Client: What chemical problem does this site on a bacterial HTH cro/C1-type domain-containing protein pose for a nanobody?

The target sequence: MNMCNPPHPGEFITEIYLEPNGISGRHLAEKLGVAPSTLSRVLRSTYRVSPEMALRLSVAAGRSPESWLAMQGVYDLQVARRHVDLGQVGKLVFS

The starting nanobody: QVQLQESGGGLVQAGGSLRLSCTTSGFTSRYSANSWFRQAPGEEREFVGAISWSGGSTDYADSVKGRFTISRDNAKNTFYLQMNSLKTEDTAVYYCAKTLYAPNSRNPLFYDYWGQGTQVTVSS

Predicted structure:
């Protein structure tokens, strides 16, 4: 099964970790050891999750750093598919 | 946190049936999936089947379609793998896995929570 509408990591964090548990963005930023403005940009989907942020999220919220980065990659691919024209991309021929 | 416990493995004759159970607890999400993987000695871990959060979507590896069925009992927080018409090539350690985010239910990279495994041995 493939996800039709993958979330940005910020949306996922908000929906799955913050809202159900009554945790504020400020509180999460404290646990992550980052400025509240840095986290706010990730939560608003204006910043990507960096490898450093993926490591911090893995400690604070769980999941592997690889899974956090993959979530960002899946979101980025969905966005790219809206803009990239693949019509002129050919396949290599292998024997 | 999320916890998984498999049970139900054992020795069975070819053509027989076995039901595995996976008891789960902890967080869930609408992006989540539960799955079964298996690994035979010297082989890579192989996808067996998955069920989505809603329980309305299932997916199976071609090698087990028509023989294996995944189901769940929400009241018991338990997922099952019903294995029928077992073959010797089904011999493996079977793992229950769960993720809160499953953009591809077949890719083990997305599963962060794994059980300890239960041995299934199919004799001829």
């Amino acid at each position: 099964m493939n996800m039709c509408n993958p979330p940005h990591p910020g949306e996922f964090i908000t929906e799955i970790y913050l809202e159900p548990n009554g945790i504020s963005g400020r509180h999460l930023a404290e646990k992550l050891g980052v400025a509240p403005s840095t986290l706010s940009r990730v939560l608003r989907s204006t910043y990507r999750v960096s490898p450093e942020m993926a490591l911090r999220l893995s400690v604070a919220a769980g999941r592997s750093p690889e899974s956090w980065l993959a979530m960002q990659g899946v979101y980025d691919l969905q966005v790219a598919r809206r803009h990239v024209d693949l019509g002129q991309v050919g396949k290599l021929v292998f024997s | 946190q999320v916890q998984l416990q498999e049970s139900g493995g054992g020795l069975v004759q070819a053509g027989g049936s076995l039901r595995l159970s996976c008891t789960t607890s902890g967080f869930t999400s609408r992006y989540s999936a539960n799955s079964w993987f298996r690994q035979a000695p010297g082989e890579e871990r192989e996808f067996v089947g998955a069920i989505s959060w809603s329980g309305g979507s299932t997916d199976y590896a071609d090698s087990v379609k028509g023989r294996f069925t995944i189901s769940r009992d929400n009241a018991k927080n338990t997922f099952y793998l019903q294995m029928n018409s077992l073959k010797t090539e089904d011999t493996a350690v079977y793992y229950c896995a769960k993720t809160l985010y499953a953009p591809n239910s077949r890719n083990p990279l997305f599963y962060d929570y794994w059980g300890q495994g239960t041995q299934v041995t199919v004799s001829s």

Consultant: The site mixes oily side chains with charged ones across helices and loops. A binder has to cover the oily surface while compensating any charge it deprives of water. The structures and binding effects I describe may be plausible, but all are computed, not measured. Numbering runs sequentially along each chain, without an antibody scheme.

Client: What does Tyr31→Trp/Ser105→Ile do to the binder?

Consultant: This mutant is far superior by the score and becomes the running best. In CDR1, Tyr31 touches target Met3, Pro7 and Phe12 and hydrogen-bonds to Glu15. Trp31 spreads over target Pro7, Glu11, Phe12, Glu15 and Ile16 and bonds to the Asn5 backbone. In CDR3, Ile105 stays against target Met1 without serine's hydrogen bonds. The broader ring plausibly buries more surface, but neither substitution can take sole credit.

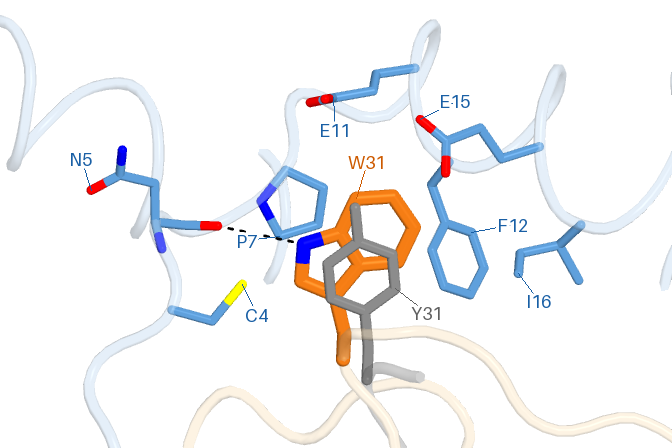
Tyr31→Trp near target Asn5, Pro7, Phe12 and Glu15, with the old side chain gray, the new one orange and target residues blue. In every panel, a dashed line is a polar contact in that particular model; some don't hold up in repeat predictions, and the text doesn't count them.

Client: And Trp31→Val/Tyr101→Ile?

Consultant: It is far inferior to the running best by the score, with no reliable placement on the target. Tyr101 in CDR3 lies against target Pro7, Phe12 and Met71, sharing a patch with Trp31. Short, branched side chains probably cannot fill the space these rings occupy.

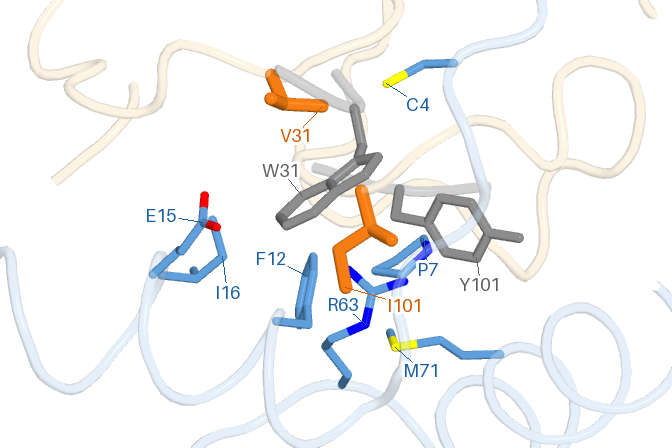
Trp31→Val/Tyr101→Ile overlaid on the earlier pose, near target Pro7, Phe12 and Met71.

Client: How does Ala33→Thr/Asn104→Asp/Asp112→Phe fare?

Consultant: By the score it is far inferior, and its pose is uncertain. Binder Ala33 and Asn104 have no lasting target contacts, whereas Asp112 in CDR3 forms a salt bridge with target Arg63. Losing that pairing is one possible cause.

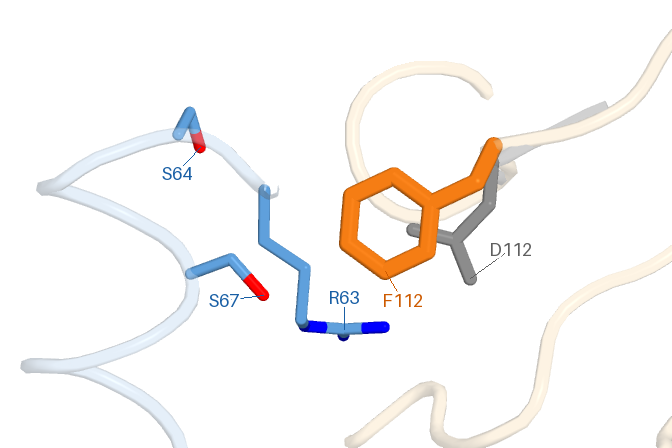
Asp112→Phe overlaid on the earlier pose, near target Arg63, Ser64 and Ser67.

Client: What about Asp112→Phe alone?

Consultant: That too is far inferior by the score, and no convincing complex emerges. In this background the substitution is damaging by itself, presumably because target Arg63 loses its countercharge.

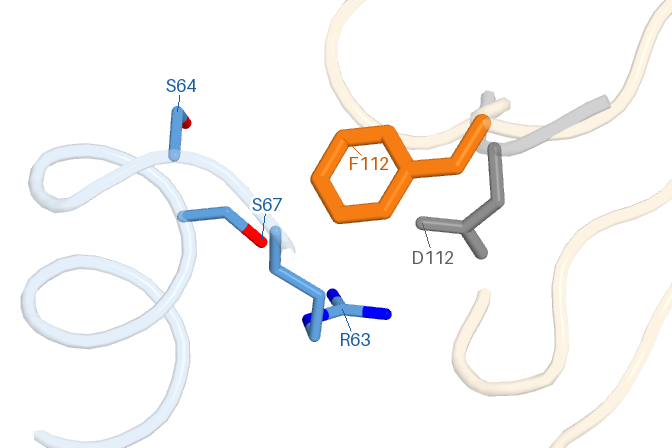
Asp112→Phe beside target Arg63, Ser64 and Ser67.

Client: And Tyr101→Leu?

Consultant: The mutant is far inferior by the score and cannot be placed with confidence. Tyr101 covers target Pro7, Phe12 and Met71 while its backbone hydrogen-bonds to Arg63. Leucine is hydrophobic too, so the ring's reach or flat shape seems to matter.

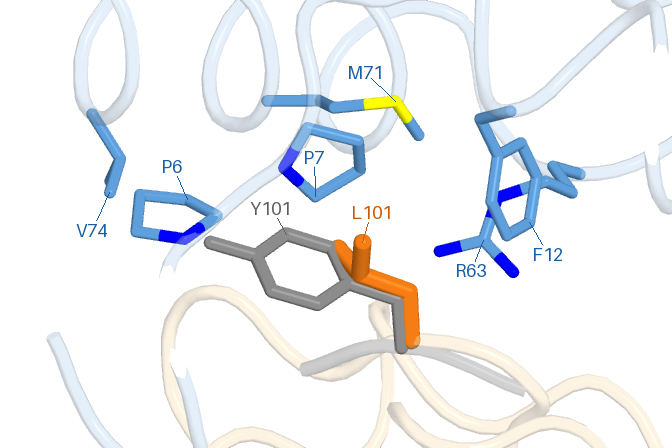
Tyr101→Leu among target Pro7, Phe12, Arg63 and Met71.

Client: What happens with Arg30→Asn/Ser52→Phe?

Consultant: It comes out far inferior by the score, without a dependable pose. Arg30 in CDR1 pairs with target Glu11 and Glu15, whose charge asparagine cannot balance. Ser52 in CDR2 rests on target Met1, where phenylalanine might be too bulky. Either could be responsible.

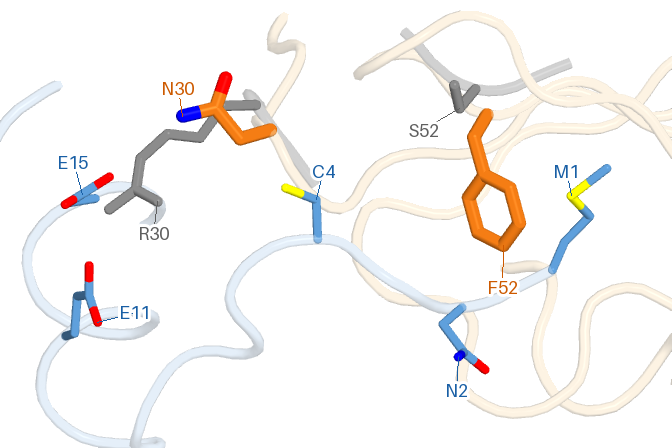
Arg30→Asn/Ser52→Phe with target Met1, Glu11 and Glu15.

Client: And Ala50→Tyr/Ser57→Met/Ile105→Val?

Consultant: This is far inferior by the score. In CDR2, Ser57 touches target Met1 and Asn2 and bonds to the Asn2 backbone, while Met57 keeps only the Met1 contact. Binder Tyr50 merely grazes Met1 and Val105 rests against it, like their predecessors. The lost hydrogen bond may contribute, but the contacts hardly explain so large a drop.

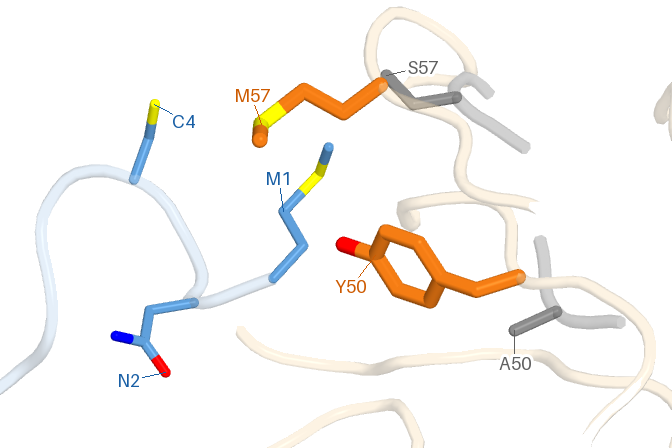
Ala50→Tyr/Ser57→Met near target Met1, Asn2 and Cys4.

Client: What comes of Ser29→Phe/Gly55→Lys?

Consultant: It is inferior by the score. Ser29 in CDR1 only brushes target Ile16, whereas Phe29 reaches Pro7, Phe12, Glu15 and Ile16. However, binder Trp31 loses target Glu11, Phe12 and its bond to Asn5, leaning on Asn5 and Pro6 instead. The rings appear to compete for one patch. Binder position 55 stays clear of the target.

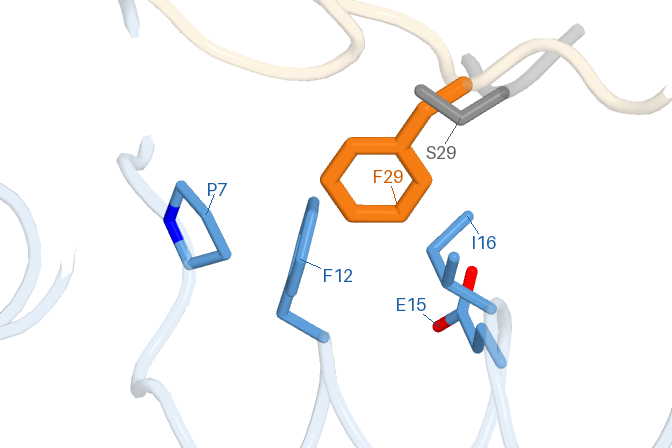
Ser29→Phe near target Pro7, Phe12, Glu15 and Ile16.

Client: And Ser57→Thr?

Consultant: It is superior by the score, so Thr57 joins Trp31 and Ile105 in the running best. It trades serine's contacts with target Met1 and Asn2 for Met3, which binder Ser52 and Ile105 now touch too. The added methyl may help enclose that methionine, apparently outweighing the lost hydrogen bonds to the target's Asn2 and Asn5 backbones.

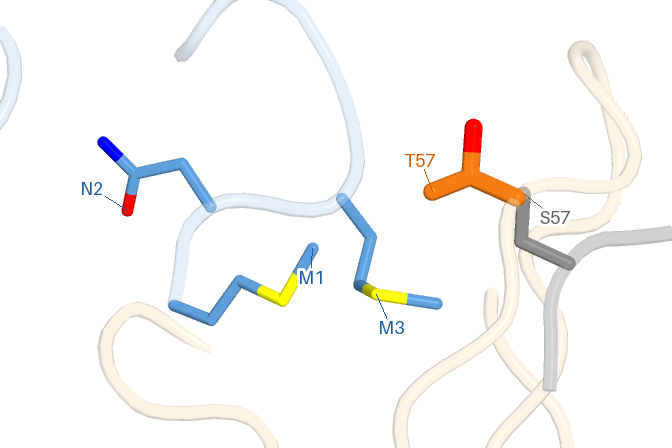
Ser57→Thr beside target Met1, Asn2 and Met3.

Client: How does Asp112→Phe do with Thr57 present?

Consultant: It remains far inferior by the score, with no trustworthy pose. Asp112 still pairs with target Arg63 in the running best, and Thr57 alone does not make it replaceable.

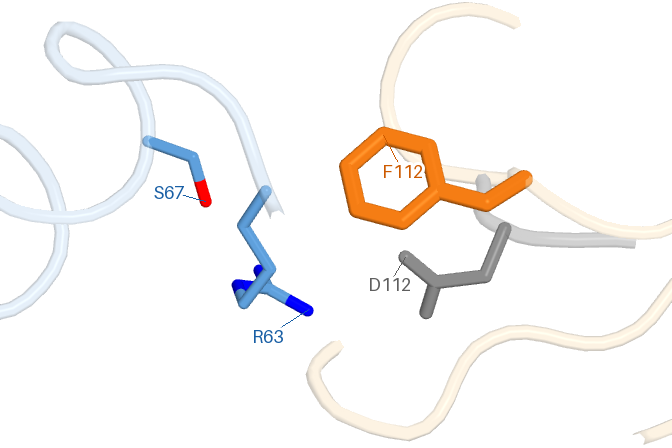
Asp112→Phe near target Arg63 and Ser67.

Client: What about Ile51→Val/Thr99→Ser/Phe110→Ile?

Consultant: By the score, that mutant is inferior. Phe110 in CDR3 covers target Ser67 and Ala70, but Ile110 holds no steady contact. Binder positions 51 and 99 lose their glancing contacts with target Met3 and Arg63, respectively. The binder shifts, and its Ser52 and Thr57 leave Met3. The missing ring is a likely cause, though it is not isolated.

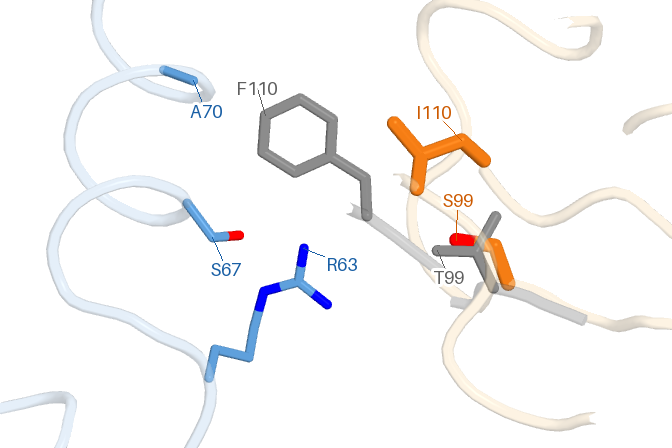
Thr99→Ser/Phe110→Ile near target Arg63, Ser67 and Ala70.

Client: And Arg30→His/Trp31→Phe/Asp59→Leu?

Consultant: It is far inferior by the score, and its placement is unresolved. Histidine, shorter and mostly neutral, probably cannot sustain the salt bridges to target Glu11 and Glu15. Phenylalanine offers less surface than tryptophan, and leucine alters a CDR2 contact with target Met1. These effects cannot be separated.

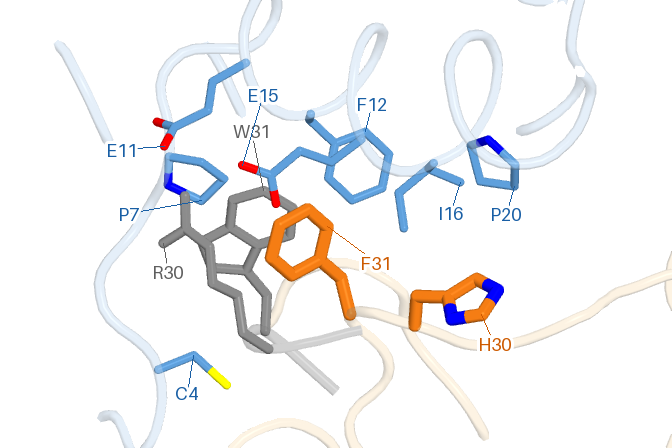
Arg30→His/Trp31→Phe near target Pro7, Glu11, Phe12 and Glu15.

Client: What does Thr58→Tyr/Tyr101→Trp/Pro103→Val give?

Consultant: A mutant that is inferior by the score. Trp101 keeps target Pro7, Phe12 and Met71 and adds Met3, Ala70 and Val74, but loses Cys4, Pro6 and the backbone bond to Arg63. Val103 gives up proline's contact with target Ala70, and Tyr58 finds no steady partner. Binder Ser52 and Thr57 also leave target Met3, so the larger ring may gain surface at its neighbours' expense.

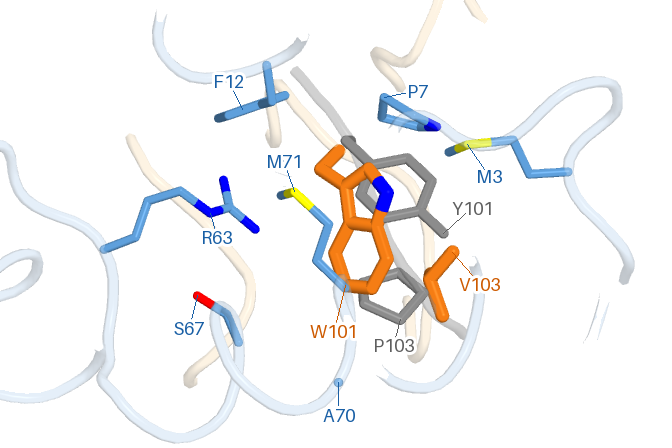
Tyr101→Trp/Pro103→Val among target Met3, Phe12, Ala70 and Met71.

Client: And Thr57→Ser/Ile105→Pro?

Consultant: The pair is far inferior by the score. Both positions let go of target Met3, with Ser57 just skimming Met1 and Pro105 settling on it. Binder Ser52 also loses Met3, although Trp31 and Tyr101 pick it up, and Phe27 loses target Pro20. This fits a preference for holding Met3 between CDR2 and Ile105.

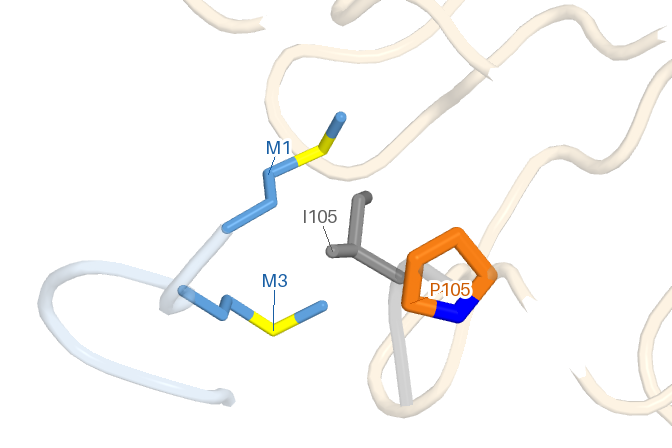
Ile105→Pro beside target Met1 and Met3.

Client: What about Asn104→Asp/Asp112→Phe?

Consultant: This mutant is superior by the score, and both substitutions enter the running best. Phe112 replaces the salt bridge with packing against target Arg63, Ser64 and Ser67; an aromatic face can lie well along an arginine. Since Asp112→Phe alone is far inferior in the same background, Asp104 makes the difference. Like Asn104, it has no steady target contact, so the contacts do not explain the rescue. Restoring CDR3's net charge is one possibility.

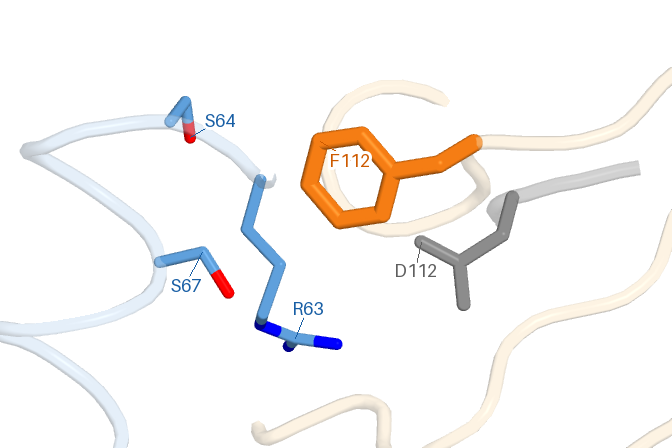
Asp112→Phe with target Arg63, Ser64 and Ser67.

Client: And Ala33→Thr/Trp53→Tyr?

Consultant: By the score it is far inferior, with no reliable pose. Neither Ala33 in CDR1 nor Trp53 in CDR2 steadily touches the target, so any effect is probably indirect, perhaps through loop shape.

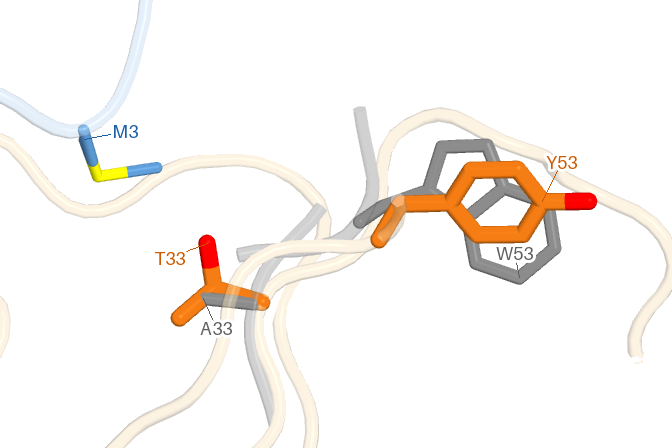
Ala33→Thr/Trp53→Tyr overlaid on the earlier pose, near target Met3.

Client: How does Trp31→Tyr/Ile105→Pro compare?

Consultant: It is far inferior by the score and yields no credible complex. Trp31 spans target Cys4, Pro7, Glu11, Phe12, Glu15 and Ile16, while Ile105 holds Met3. Tyrosine may cover less of that surface, and proline may distort the CDR3 backbone.

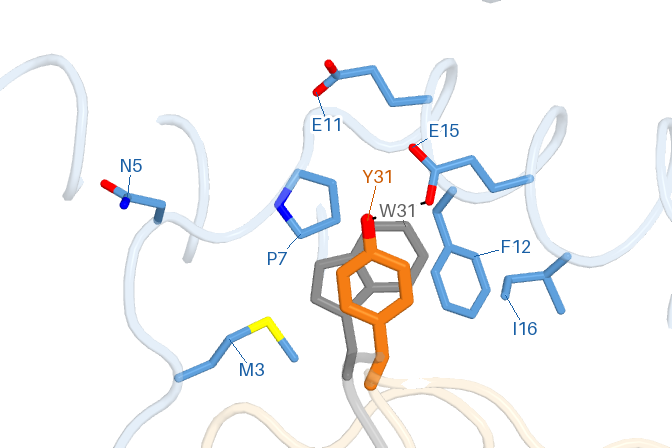
Trp31→Tyr near target Pro7, Glu11, Phe12 and Ile16.

Client: And Ala33→Thr/Gly55→Gln/Thr99→Ala?

Consultant: It is superior by the score and becomes the running best. None of the new residues steadily touches the target, and only Thr99's faint contact with target Arg63 disappears, so the contacts leave the gain unexplained. Thr33 also occurs in two far inferior mutants, which shows the risk of judging a substitution by its companions.

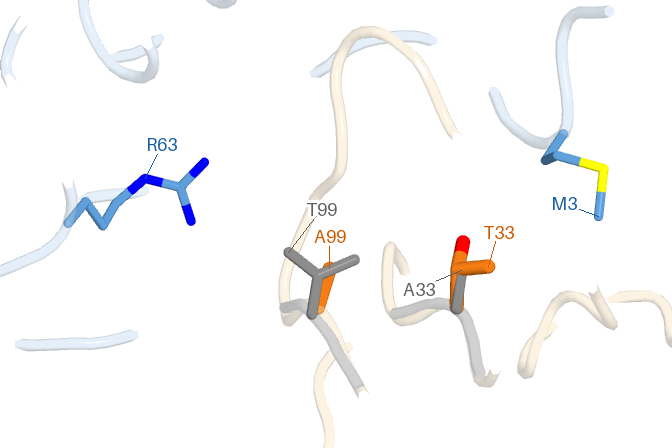
Ala33→Thr/Thr99→Ala near target Met3 and Arg63.

Client: Which design is best overall?

Consultant: That one, which is far superior to the start by the score and has a confidently predicted interface. It carries Tyr31→Trp/Ala33→Thr/Gly55→Gln/Ser57→Thr/Thr99→Ala/Asn104→Asp/Ser105→Ile/Asp112→Phe.

Its sequence: QVQLQESGGGLVQAGGSLRLSCTTSGFTSRWSTNSWFRQAPGEEREFVGAISWSQGTTDYADSVKGRFTISRDNAKNTFYLQMNSLKTEDTAVYYCAKALYAPDIRNPLFYFYWGQGTQVTVSS

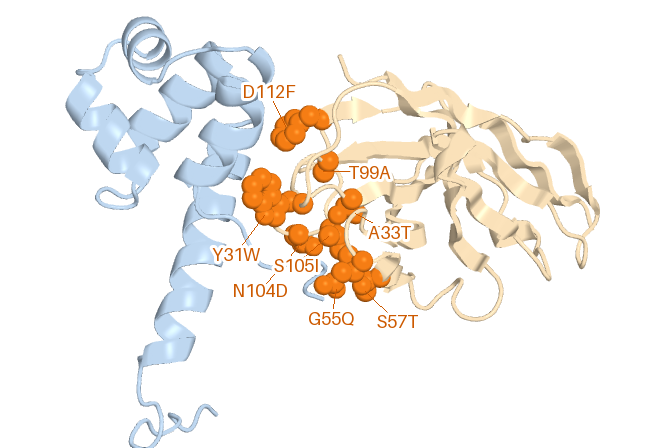
The final complex, with the target pale blue, the binder pale orange and side chains that differ from the start as orange spheres.

Client: So what does this target want from a binder?

Consultant: The predictions favor an aromatic core, with binder Trp31 and Tyr101 over target Pro7 and Phe12, and a positive Arg30 alongside for target Glu11 and Glu15. Around target Met3 they favor the binder's small Ser52 and branched Thr57 and Ile105. Binder Phe27 covers target Ile16 and Pro20, while Pro103 and Phe110 meet target Ala70. Facing target Arg63, binder position 112 can be aspartate, or phenylalanine when Asp104 accompanies it in the Thr57 background.

They disfavor leucine at binder position 101 and Phe112 on its own. With less certainty, because the substitutions come in groups, they also disfavor shrinking Trp31, removing Arg30's charge or Phe110's ring, putting proline at 105, and crowding the core with bulkier residues at 29 or 101.